Q: The target is a NIPSNAP protein from Bradyrhizobium: MPAVVMQFVSHPRPGSDLATVLQLAKDGAALWRKHGADVSYWSVIGGEVGNYAFVARFDSVEAYGRTLASLGADPAFVEFQAKRLKAGQSDWVRSNVSIQVDL

The starting nanobody, numbered sequentially along its chain, is: QVQLQESGGGLVQPGGSLRLSCAASGFTVSDSTMSWVRQAPGEGREWVSTIFSAGGFTYYADSVEGRFTIARDNVKNTLYLLMDSLKSDDTAVYYCARFAFDTDEPLQGYWGQGTQVTVSS

The two are predicted to dock like this:
Amino acid sequence: MPAVVMQFVSHPRPGSDLATVLQLAKDGAALWRKHGADVSYWSVIGGEVGNYAFVARFDSVEAYGRTLASLGADPAFVEFQAKRLKAGQSDWVRSNVSIQVDL
Amino acid sequence: QVQLQESGGGLVQPGGSLRLSCAASGFTVSDSTMSWVRQAPGEGREWVSTIFSAGGFTYYADSVEGRFTIARDNVKNTLYLLMDSLKSDDTAVYYCARFAFDTDEPLQGYWGQGTQVTVSS
Repeated sequence: MPAVVMQFVSHPRPGSDLATVLQLAKDGAALWRKHGADVSYWSVIGGEVGNYAFVARFDSVEAYGRTLASLGADPAFVEFQAKRLKAGQSDWVRSNVSIQVDL
Repeated sequence: QVQLQESGGGLVQPGGSLRLSCAASGFTVSDSTMSWVRQAPGEGREWVSTIFSAGGFTYYADSVEGRFTIARDNVKNTLYLLMDSLKSDDTAVYYCARFAFDTDEPLQGYWGQGTQVTVSS
């Protein structure tokens, strides 16, 4: 099975509090990691400068499916999503799900 | 408004076959990564199969590979799970799911209500 990468790209709003943006990313990462995701967070320094990318990598489609099923059933995830939306610190830019292509 | 409605479950003997359907509204099935997930009594949810939007690539859990087929009908905007060679271990409530990642929507909002499959001799 190929590896899977989920990528969520956001941009902090004018006047946002960067400490709050980073804390929400830390909270999100802890929750995704609890459910088995390999998470990293990236600041874009070339191209779309100022965007941030929250990246979850899975070694297989099975690992991806198991994590999303587990995470989607966790009340803490619903609570976190509501908290993030209420905080209103960033705008959503795009989301991608990619599978590895063998070269 | 995203809605998913599963149907086609029922009681079947071991070795039997079923086709589950998931009628979708509020989004286009062929533009989305779609999955089947099941839950047996007293257990957590188990991933069954995924079909990716681009290329229609399909993947299966080891427990069902070679017996189950995920498919979609873009005209009817419907996802299917064709289940062959059913075993008692396949007894579960089956859910279709859209695992779209979106900052504004919780994952829980993309599950159907489920359809019961019971395999017993």

A: All structures and binding effects here are computed predictions, so experiments might show something different.

Q: In the binder's CDR2, F52 rests against target V61, Y64 and I99, and F57 against I99, while Q108 in CDR3 has no stable contact. Would F52I/F57Y/Q108M be a gain or a loss for binding?

A: A predicted loss, so the starting design remains the reference. Neither I52 nor Y57 keeps a stable contact, M108 only grazes target Q81, and binder Y59 loses target P2. The lost CDR2 packing is a plausible cause, though no single substitution can be blamed.

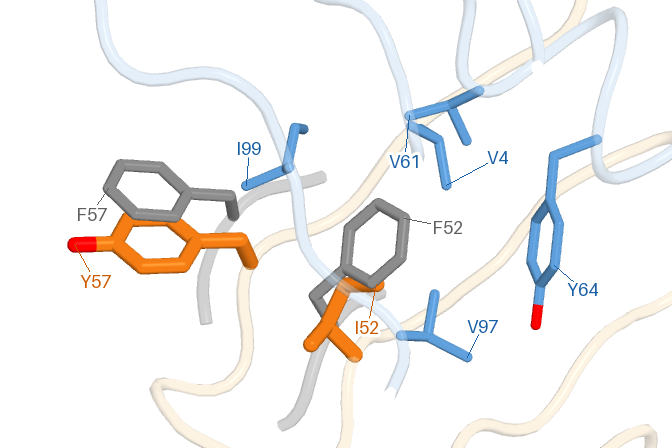
F52I/F57Y near target V61, Y64 and I99, with old side chains gray, new ones orange and target residues blue. Only one of the repeated predictions is pictured each time, with dashes for its possible hydrogen bonds; the description keeps to bonds found in a majority of the models.

Q: Binder F99, in CDR3, lies against target L68. Does the F99Y variant retain less affinity than the reference?

A: No, it is predicted to retain about the same, and F99 stays. Tyrosine keeps the contact and adds a hydrogen bond to the L68 backbone. Binder P106 gains a backbone hydrogen bond to target Q81, while binder L107 loses target L71. These gains and losses may cancel.

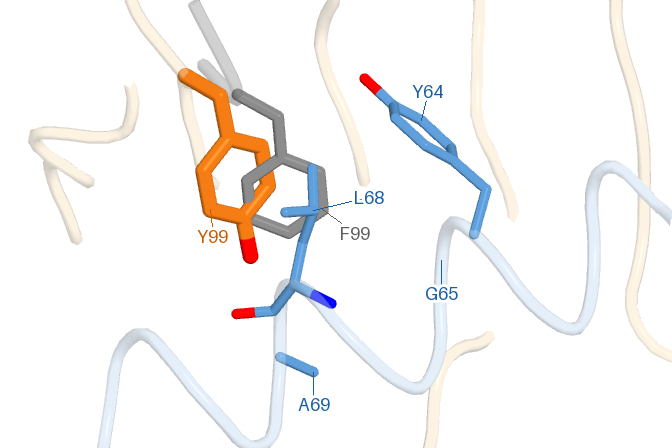
F99Y beside target Y64, G65, L68 and A69.

Q: P106, also in CDR3, only brushes target Q81. Is P106G likely to strengthen binding?

A: Yes, the prediction is stronger binding, and this variant becomes the reference. G106 only lightly touches target Q81 and R84, but neighbouring E105 gains backbone hydrogen bonds to both, although binder L107 loses target L71. Removing proline's rigid ring may let the loop settle where its backbone can bond.

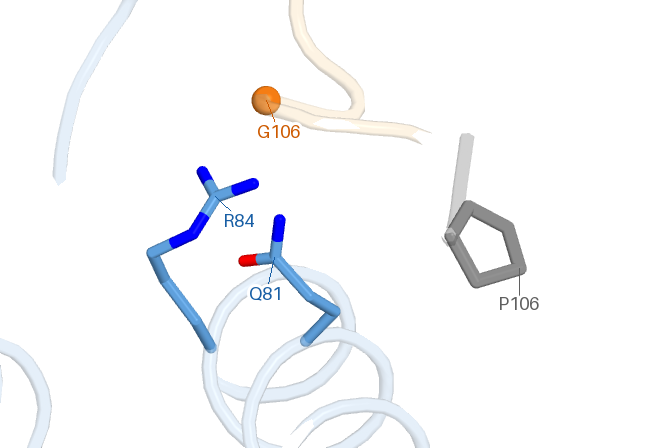
P106G near target Q81 and R84, with the old binder laid onto the new pose.

Q: T103 in CDR3 makes marginal contact with target W92. Would the binder bind better or worse after T103I?

A: Worse, by prediction, so T103 is kept. Isoleucine engages W92 no more closely. Binder F101 picks up W92 but loses target M6 and V97, and binder D104 loses its backbone hydrogen bond to target R84. The larger side chain seems to shift the loop without adding useful packing of its own.

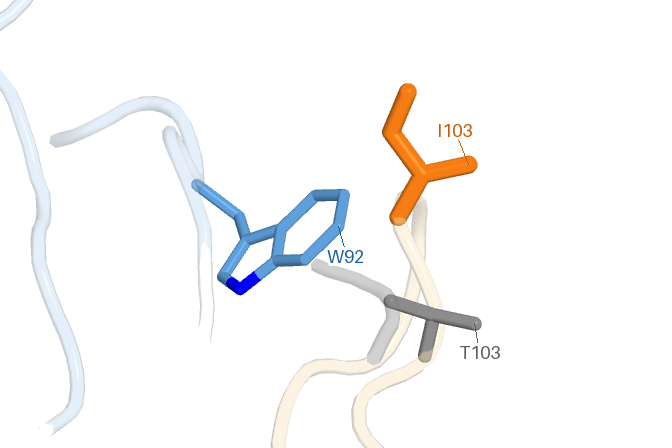
T103I beside target W92.

Q: Back at binder F99 and its contact with target L68, how would a variant carrying F99L fare?

A: It is expected to fare worse than the reference, and is set aside. Leucine still meets L68, so the contacts do not explain the drop. Since tyrosine is tolerated, a broad aromatic ring may fill this space better than a smaller, branched chain.

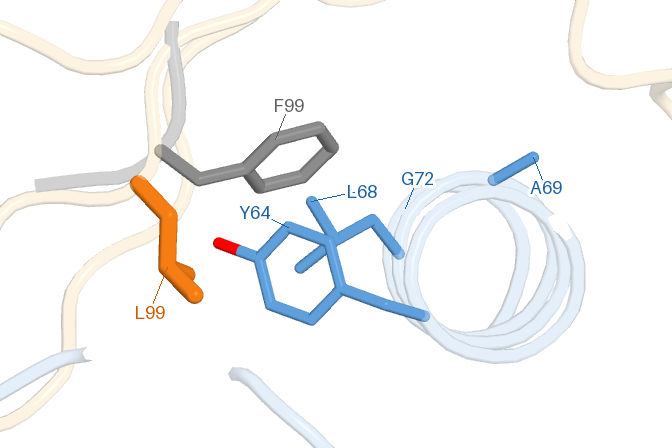
F99L among target Y64, L68, A69 and G72.

Q: Binder F52 touches target V61, Y64 and I99. In CDR3, F101 contacts target M6, F8, S95 and V97, and D104 contacts W92, with backbone hydrogen bonds to target S95 and R84 respectively. Would you expect F52S/F101L/D104N to loosen the binder's hold?

A: Yes, the predicted hold loosens greatly, and the reference stands. The variant cannot be placed reliably on the target, so its contacts are unknown. Removing two aromatic rings could cost much hydrophobic packing, but the three effects cannot be separated.

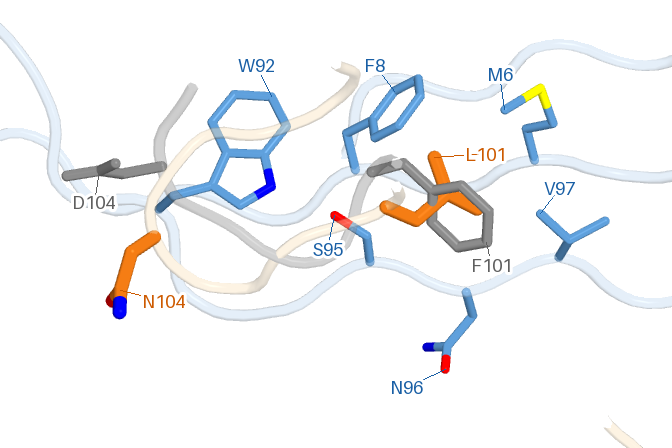
F101L/D104N with target M6, F8, W92, S95, N96 and V97.

Q: T33, in CDR1, scarcely reaches target Y64. Would T33E be a gain or a loss?

A: A large predicted gain, making this the new reference. Glutamate lies against Y64 and hydrogen-bonds to it, while binder F52 gives up target I99. The longer side chain probably brings its carboxylate within reach of the tyrosine hydroxyl on this target helix.

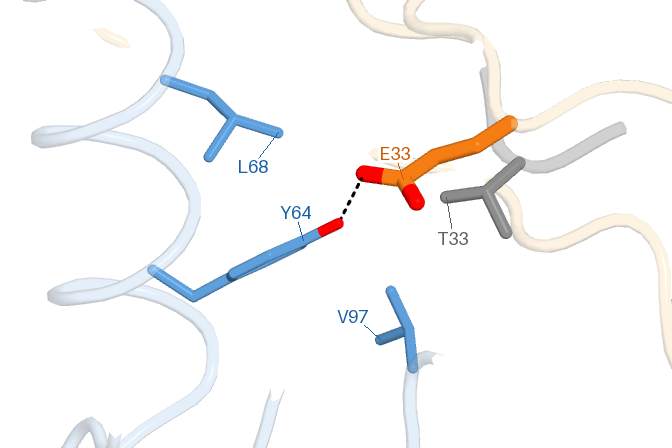
T33E near target Y64, L68 and V97.

Q: Binder F57 now has no stable contact, nor does G109 in CDR3. D104 touches target W92 and has a backbone hydrogen bond to target R84. Does F57L/D104P/G109A retain less affinity than the reference?

A: No, it is predicted to hold more, and all three substitutions are carried forward. L57 grazes target I99, and P104 keeps W92 without the R84 bond. A109 meets target G72, and binder framework residue W111 gains target A73. Proline may steady the loop and alanine's methyl may fill a gap against the helix, but no substitution is assessed alone.

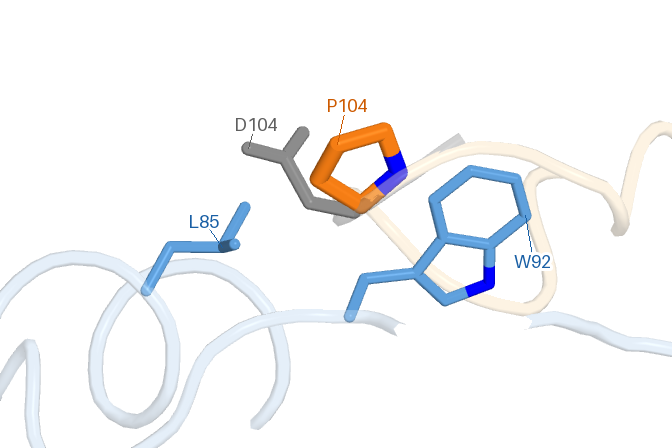
D104P beside target L85 and W92.

Q: Y59, in CDR2, sits against target M1, P2 and V61. Is Y59F likely to strengthen binding?

A: No, it is predicted to be about neutral, so Y59 stays. Phenylalanine keeps the same partners, suggesting that the ring does the work and the hydroxyl adds little.

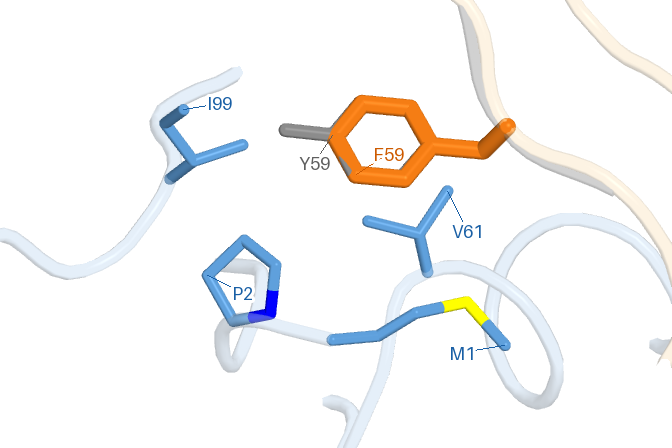
Y59F with target M1, P2, V61 and I99.

Q: L107, in CDR3, nestles among target W32, L68 and F77, with a backbone hydrogen bond to Q81. Would binding be better or worse after L107S?

A: Worse, as modelled, and leucine is retained. Serine preserves the backbone bond but loses the packing. Binder E105 also loses its bond to Q81, and binder F101 trades packing with target S95 and N96 for L68 and a backbone bond to W92. A small polar side chain probably leaves this hydrophobic patch poorly covered.

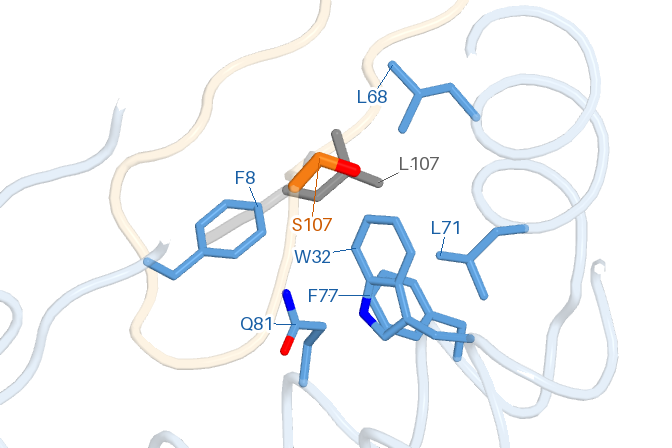
L107S among target W32, L68, F77 and Q81.

Q: Were the binder to carry Y59I, replacing the ring that meets target M1, P2 and V61, how would it fare?

A: Likely worse than the reference, on the prediction, so Y59 again stays. Isoleucine keeps only V61. Binder F52 loses V61, and binder framework residue R45 loses target A73. Given that phenylalanine is tolerated, reaching the target's N-terminus appears to need a ring's length and flat face.

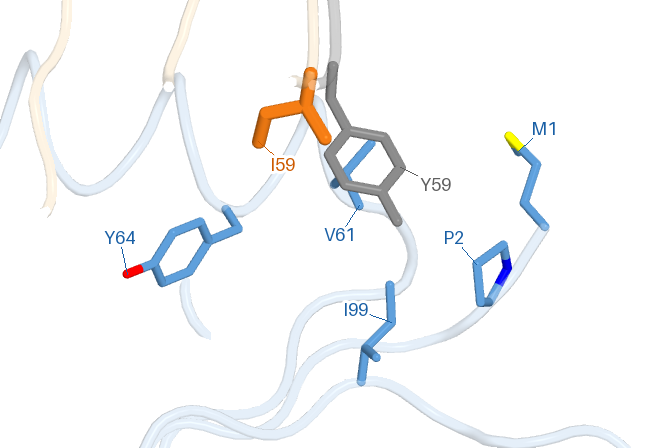
Y59I near target M1, P2, V61, Y64 and I99.

Q: Binder E33 touches and hydrogen-bonds to target Y64. In CDR3, D102 skims target W92 and S95, while E105 contacts target L85 and makes backbone bonds to Q81 and R84. Would you expect E33I/D102F/E105M to loosen the hold?

A: Yes, the computed hold loosens, and none is kept. I33 meets target V97 instead of Y64, F102 rests on S95, and M105 retains only the R84 bond. Losing the Y64 hydrogen bond is a reasonable suspect, given T33E, but the other substitutions may contribute.

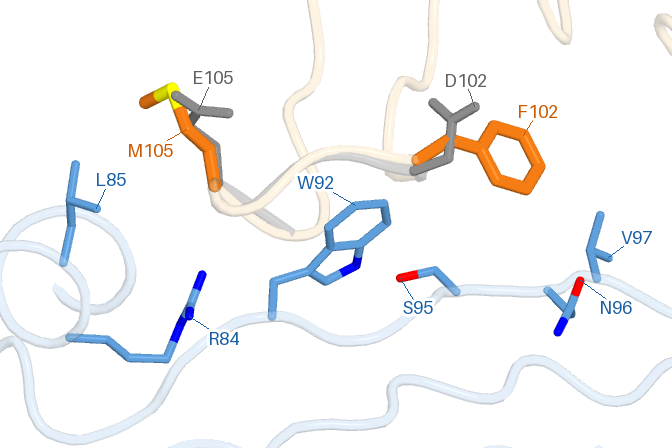
D102F/E105M with target R84, L85, W92 and S95.

Q: Binder G106 lightly touches target F8, Q81 and R84. Would G106M be a gain or a loss?

A: Neither one, in the prediction, and glycine stays. Methionine reaches target F8, W32 and F54 and makes a backbone bond to Q81. Binder P104 gains a backbone bond to R84 and binder E105 packs against Q81, but binder F101 loses packing with target F8, S95 and N96. Methionine may partly displace F101, offsetting what it adds.

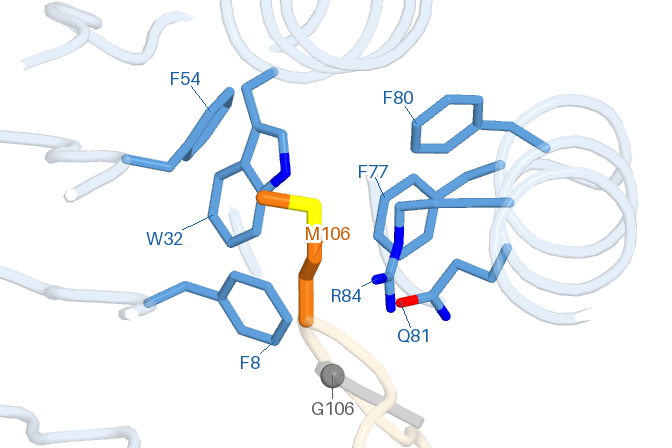
G106M among target F8, W32, F54, Q81 and R84.

Q: Binder F101 spans target strand residues M6, F8, S95, N96 and V97, with a backbone bond to S95. Does F101V retain less affinity than the reference?

A: No, its predicted affinity is about the same, and the reference is unchanged. Valine loses N96 and the S95 bond but keeps the other packing, while binder T103 gains a backbone bond to target W92. A smaller hydrophobic side chain seems sufficient here.

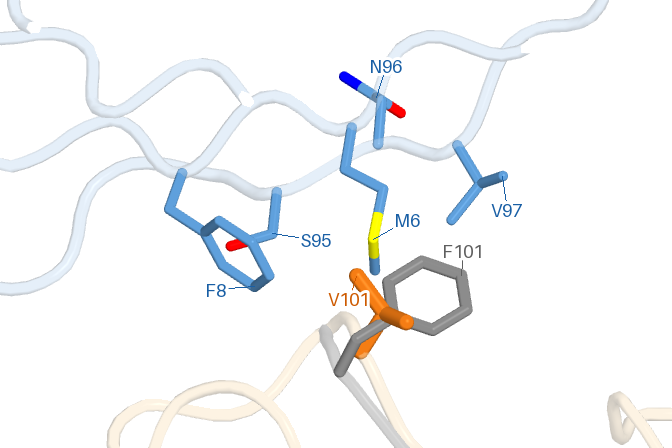
F101V against target M6, F8, S95, N96 and V97.

Q: E33D shortens the binder side chain that touches and hydrogen-bonds to target Y64. Is it likely to strengthen binding?

A: No, it is expected to weaken it, so E33 remains. Aspartate has no stable target contact. Binder F101 shifts its packing from target S95 and N96 to Y64 and L68, and binder P104 gains a backbone bond to target R84. With the charge unchanged, glutamate's extra reach is probably what matters.

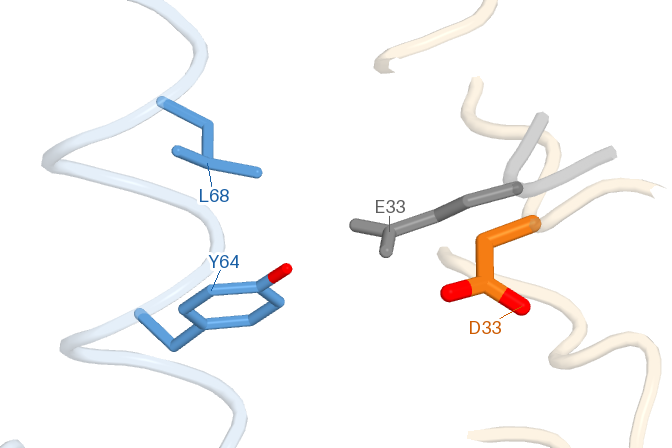
E33D near target Y64 and L68.

Q: Binder F52 now rests against target V61 and Y64. Would the binder bind better or worse after F52H?

A: Far worse, the prediction says, and F52 is kept. Histidine makes no lasting contact, binder Y59 moves from target M1 and P2 to I99, and binder R45 loses target A73. The smaller, more polar ring probably suits this hydrophobic surface poorly, and phenylalanine may also help position Y59.

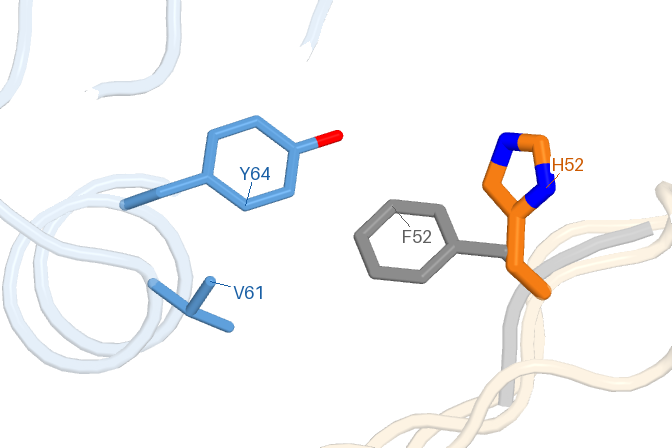
F52H beside target V61 and Y64.

Q: Which design ranks best overall?

A: The one carrying T33E/F57L/D104P/P106G/G109A. It is predicted to bind far better than the start, with a confidently modelled interface. Its sequence is: QVQLQESGGGLVQPGGSLRLSCAASGFTVSDSEMSWVRQAPGEGREWVSTIFSAGGLTYYADSVEGRFTIARDNVKNTLYLLMDSLKSDDTAVYYCARFAFDTPEGLQAYWGQGTQVTVSS

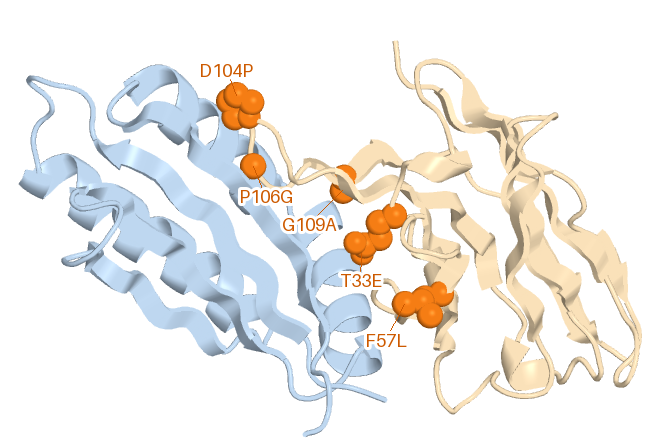
The whole final complex, with the target pale blue, the binder pale orange and side chains that differ from the start as orange spheres.

Q: What does this target want from a binder?

A: The predictions favor hydrophobic coverage of its helices and strands, plus a well-placed hydrogen bond from binder glutamate 33 to target Y64. On the binder, they favor phenylalanine at 52 against target V61 and Y64, an aromatic ring at 59 for M1, P2 and V61, another at 99 for L68, and leucine at 107 for W32, L68 and F77. At 101, either phenylalanine or valine covers the target's strands.

They also favor a CDR3 whose backbone can bond to target Q81 and R84, with glycine or methionine at 106 in place of proline. Binder L57, P104 and A109 are supported only as a group. Binder framework residues V37, R45, W47 and W111 line the target's helical stretch from E62 to A73, though no variant probes them.

The predictions argue against shorter side chains at binder position 33, polar replacements at 52 or 107, branched aliphatic chains at 59 or 99, and isoleucine at 103. Added contacts seem to bring little when they cost a neighbouring residue its own.